Target, tubulin-specific chaperone A from Nematocida: MDLLQPNVFRLSLCKLFNELDTLSKNTSVITQSISINKRKNALLLKDIKELKKRKEEQTNLLNKEENILYKYAKVLSTTEDIINQTEIELSDISTEKNKLISILNNKHIQENELILGIYEGCISILNKK

Starting minibinder: SRELRRARELLKYALSIIDRQLEGSHAALEDLIAARERAGGDREAKAEILRALVLTSFSMRQDLRTKAKVRALLRRVEERERAE

All structures and outcomes here are model predictions, not experimental results.

## Step 1

With S1H + R51L, the binder likely ranks alongside the starting design, which remains the reference. The N-terminal swap gives up only a glancing contact with target K129. On helix 2, leucine keeps R51's contact with target L100 but cannot replace its salt bridge to E96, so that bridge appears dispensable.

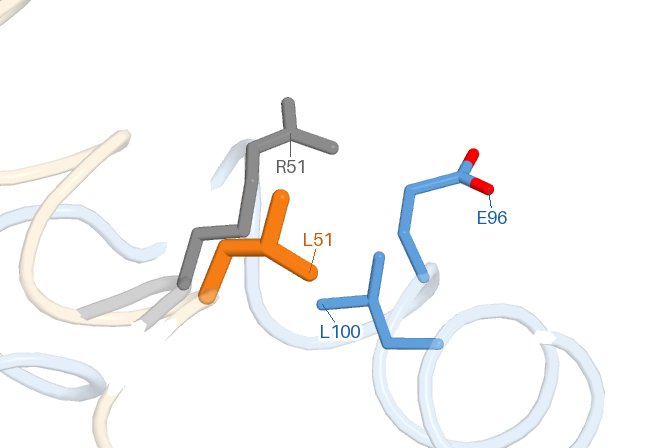
R51L near target E96 and L100, with the old side chain gray, the new one orange and target residues blue. The close-ups each come from a single predicted structure, whose polar contacts are dashed; the text counts only contacts that most of the models share.

## Step 2

The predicted binding verdict for R43W + L73S is steady, and the reference stays. R43 hydrogen-bonds to the target's E89 backbone, touches L90 and pairs with D92, whereas tryptophan only grazes L90. Binder L73 lies against target Y119, C122, I123 and L126, and the small serine retains only Y119. The contacts do not explain why these losses cost so little.

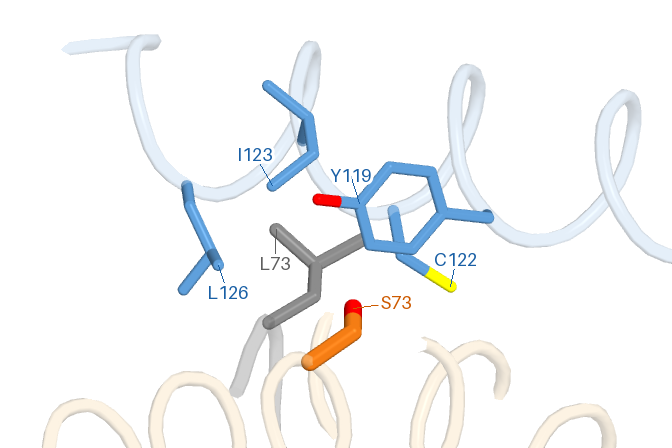
L73S with target Y119, C122, I123 and L126.

## Step 3

Binding-wise, the L11N + E30D variant is predicted to be unchanged, and neither helix 1 swap is kept. L11 rests on target C122, while the polar asparagine only brushes it and I118. Either acid at binder position 30 just skims target V75. Neither position seems decisive.

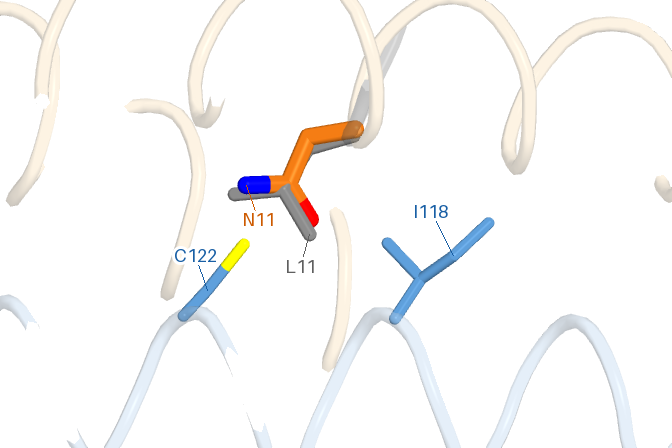
L11N beside target I118 and C122.

## Step 4

The modeled complex suggests that L64F + L73F loosens binding, so the reference holds. Binder L64 normally meets target Y72, and L73 the hydrophobic patch around Y119. The variant cannot be placed reliably, leaving no new contacts to interpret. The rigid rings may be too bulky, but either swap could be responsible.

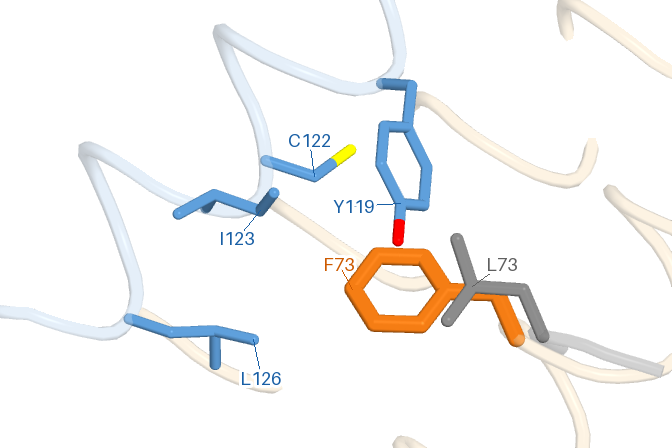
L73F with target Y119, C122, I123 and L126.

## Step 5

If the binder takes on Q21R, its engagement with the target will likely be enhanced. Q21, on helix 1, hardly reaches target N112. Arginine lies along H108, forms a salt bridge with E111 and hydrogen-bonds to N112, so its length and positive charge appear to suit this polar patch. The gain comes even as binder R43 loses its bridge to target D92. This variant becomes the reference.

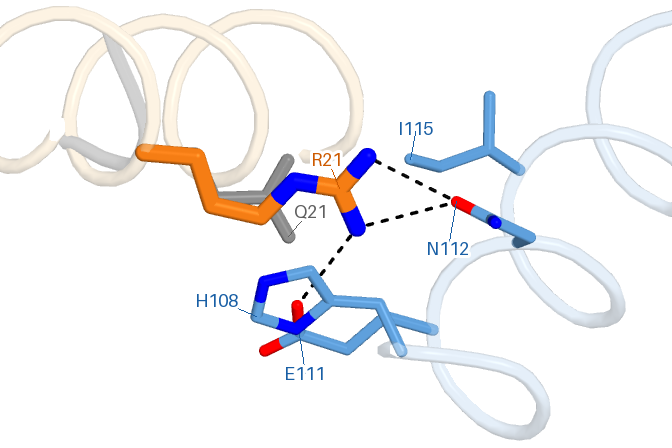
Q21R among target H108, E111, N112 and I115.

## Step 6

With Y13D + R21E, the binder likely ranks below the reference, and both swaps are dropped. Binder Y13 has only faint contact with target L114 and I118, and aspartate has nothing lasting. Glutamate at 21 loses all of arginine's partners. Repulsion from target E111 is a plausible cause, though Y13D may contribute.

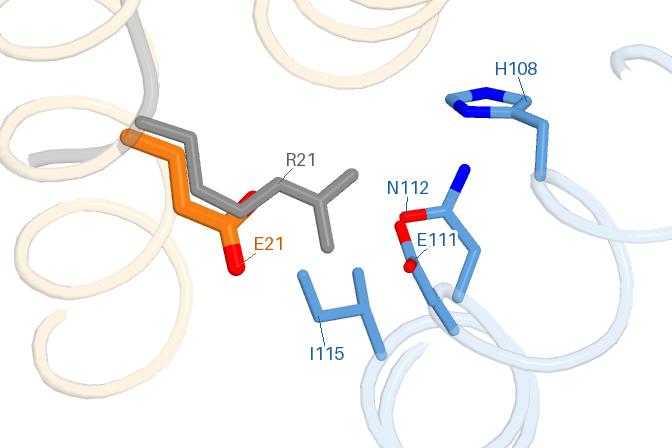
R21E with target H108, E111, N112 and I115.

## Step 7

For M60F + K69Y, the computed binding verdict is worse, and the reference stands. Binder M60, on helix 2, nestles against target Y72, V75 and L76, and phenylalanine loses V75. Tyrosine at 69 meets target Y119 as lysine does. Binder R21 also loses target H108 and E111, so the penalty may extend beyond the swapped positions.

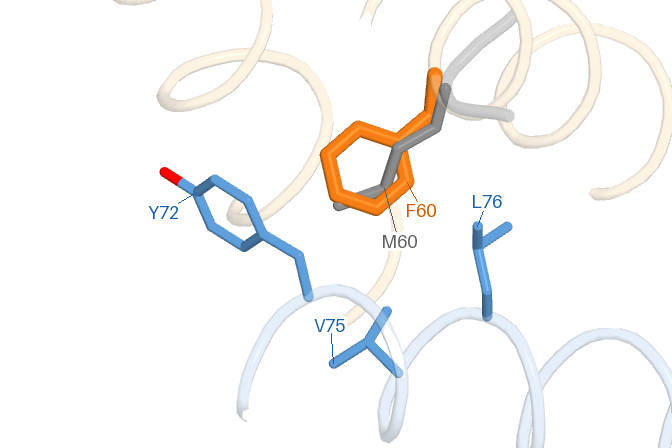
M60F against target Y72, V75 and L76.

## Step 8

Binding of the A47V + M60Y variant is predicted to be impaired, so it is set aside. Valine at 47, like alanine, only grazes target L90. Tyrosine at 60 misses target V75, and neighboring binder R61 loses its hydrogen bond to the target's L76 backbone. Both rings tried at 60 shed the same contact, suggesting that flexible methionine fits better, although neither is tested alone.

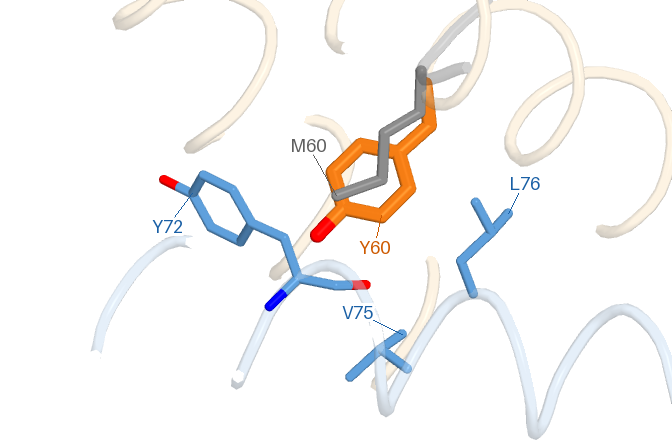
M60Y against target Y72, V75 and L76.

## Step 9

The model suggests that R20N + R21Q weakens binding relative to the reference, which is retained. Both binder arginines form salt bridges with target E111. Asparagine at 20 holds no lasting contact, and glutamine at 21 only skims E111 and N112. Together with step 5, this supports placing positive charge here, without isolating R20's share.

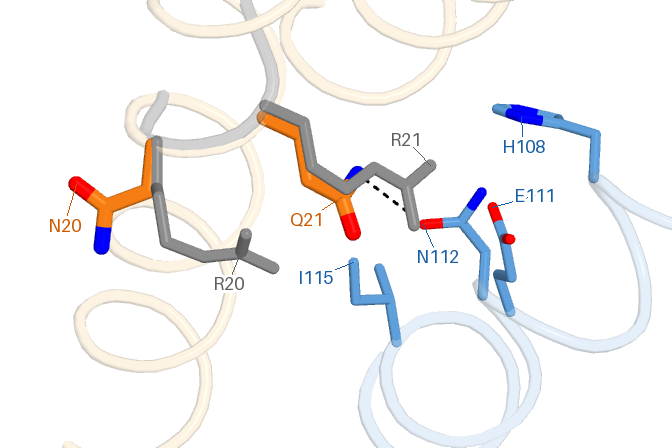
R21Q and R20N near target H108, E111, N112 and I115.

## Step 10

If the binder takes on A47R, target engagement will likely be preserved. Alanine, on helix 2, scarcely touches target L90, while arginine reaches I93 but forms no salt bridge. That added contact seems insufficient by itself, and the reference stays.

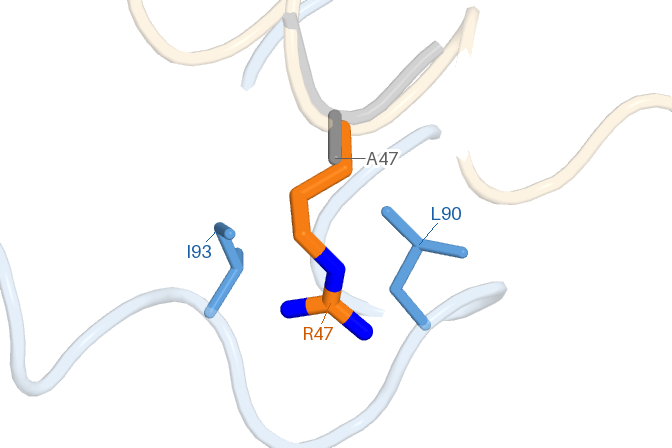
A47R beside target L90 and I93.

## Step 11

With V54I + R76E, the binder likely ranks level with the reference, and neither swap is kept. Isoleucine keeps valine's contacts with target I83 and L100 but loses K97. Binder position 76 leans on target L126 with either charge, suggesting that the side chain's carbon stem makes this contact.

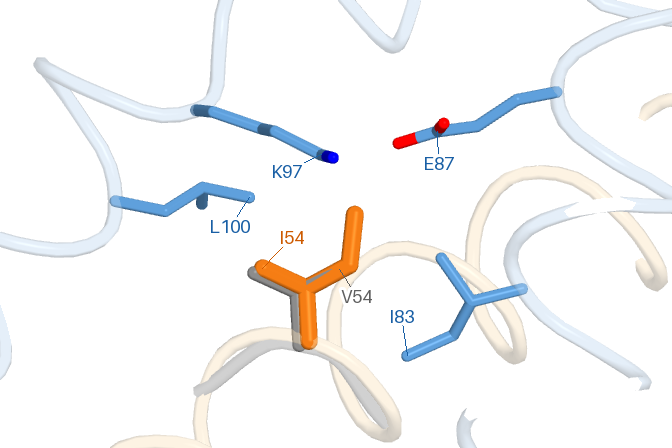
V54I with target I83, E87, K97 and L100.

## Step 12

The predicted binding verdict for S59E + K67R is improved, making this the new reference. S59, on helix 2, touches target L104. Glutamate keeps that contact, adds a salt bridge to K107 and hydrogen-bonds to H108. Arginine at 67 preserves lysine's bridge to target E65, and binder E23 now engages target K71 and Y72. The new charge pair makes E59 the likelier contributor, but the swaps are not separated.

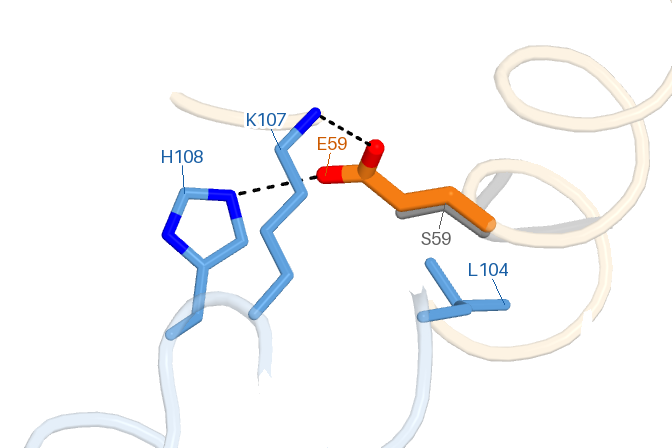
S59E with target L104, K107 and H108.

## Step 13

Binding-wise, V54I on its own is expected to leave things unchanged, and valine stays. Isoleucine adds target I93 to the existing contacts with I83 and L100. As in step 11, this hydrophobic site seems to accept an extra carbon without rewarding it.

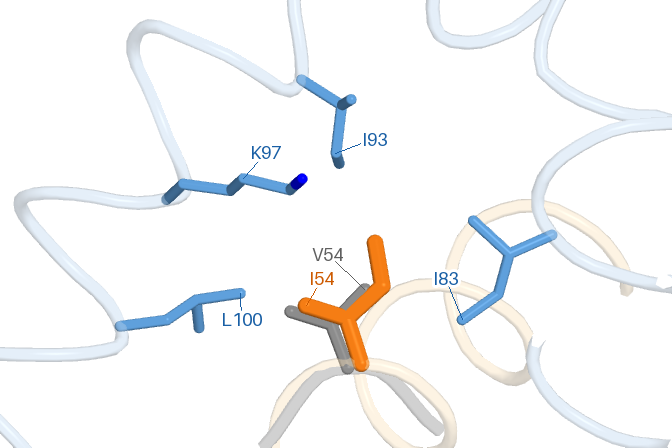
V54I among target I83, I93, K97 and L100.

## Step 14

The modeled complex suggests that A47R + L50Y tightens binding, and the pair joins the reference. Where A47 has no lasting contact, arginine meets target I93 and forms a salt bridge with D92. Tyrosine keeps L50's contacts with target I83, T86 and I93, reaches K97 and hydrogen-bonds to E87. A ring with a polar tip plausibly suits this hydrophobic patch edged with charges. A47R alone makes no clear difference in step 10, which hints at tyrosine or the combination, but L50Y is never tested alone.

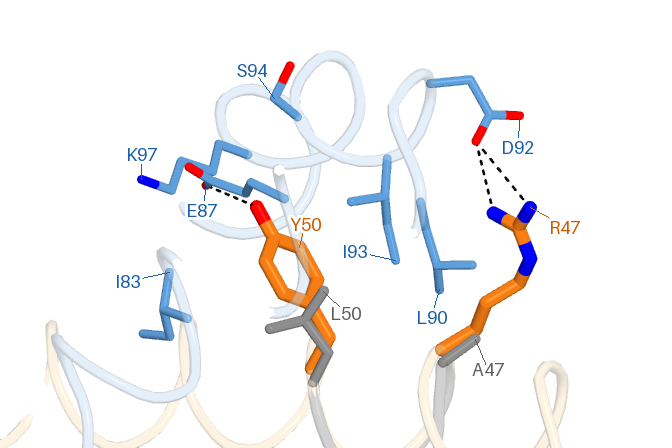
L50Y and A47R with target I83, E87, L90, D92, I93, S94 and K97.

## Step 15

If the binder takes on L53K, its engagement will likely be severely impaired, so the reference holds. L53, on helix 2, sits against target T79, I82 and I83. Lysine keeps none of these, the binder shifts, and helix 1 loses contacts with target K71, Y72 and I118. The likely reason is the cost of burying a charge on this largely nonpolar surface.

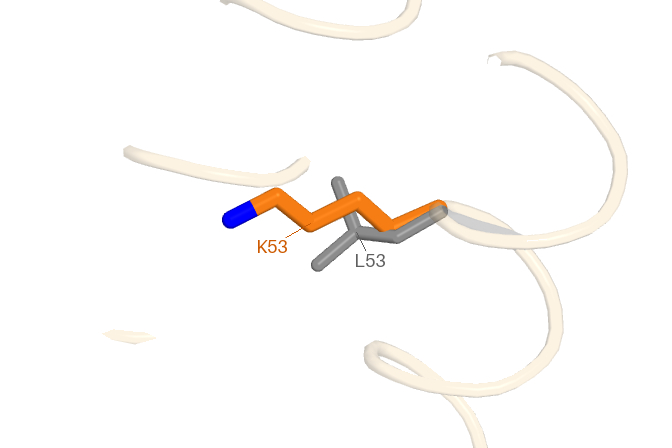
L53K, with the old binder laid onto the new pose and no target residue close enough to draw.

## Step 16

With L64I, the binder likely ranks alongside the reference, and leucine stays. Both isomers rest against target Y72, so a similarly sized aliphatic side chain seems to serve equally well.

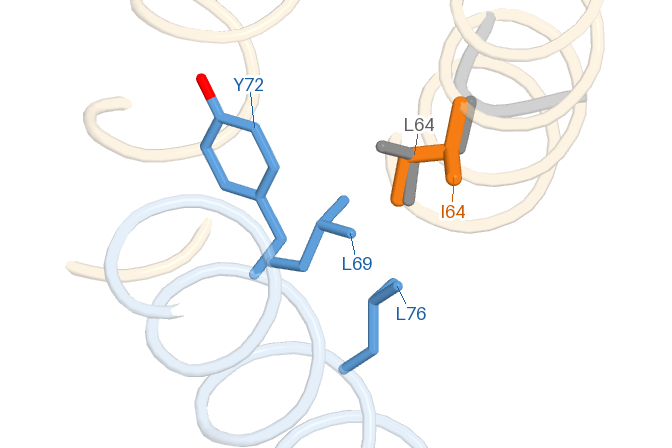
L64I near target L69, Y72 and L76.

## Final design

The best design is the step 14 variant, carrying Q21R + A47R + L50Y + S59E + K67R. It is predicted to bind far better than the start, with a confidently modeled interface.

Final sequence: SRELRRARELLKYALSIIDRRLEGSHAALEDLIAARERAGGDREAKREIYRALVLTSFEMRQDLRTRAKVRALLRRVEERERAE

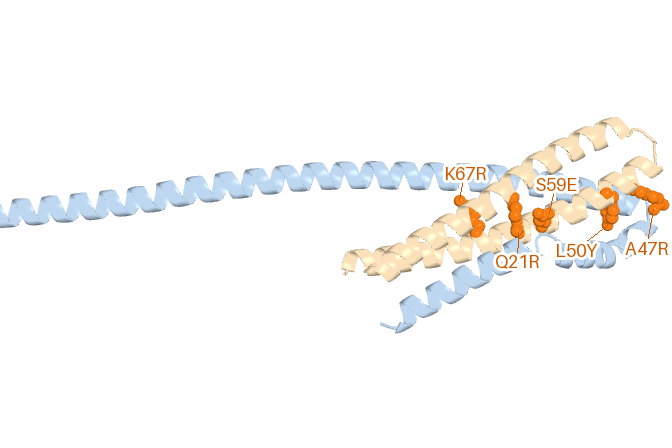
The final complex, with the target pale blue, the binder pale orange and side chains that differ from the start as orange spheres.

The predictions favor a hydrophobic center on binder helix 2: leucine at 53 against target T79, I82 and I83, valine or isoleucine at 54, methionine at 60 against target Y72, V75 and L76, and leucine or isoleucine at 64.

Around it, they favor side chains that reach complementary polar partners. The clearest case is binder R21 at target H108, E111 and N112. Binder E59 at target K107 and H108 is supported together with R67 at target E65, as is binder Y50 at target E87 together with R47 at target D92.

The models most strongly disfavor lysine at binder position 53. They also count against removing the positive charge at 21 and, with less certainty because those swaps come in pairs, against aromatic rings at 60 or phenylalanines at 64 and 73 together.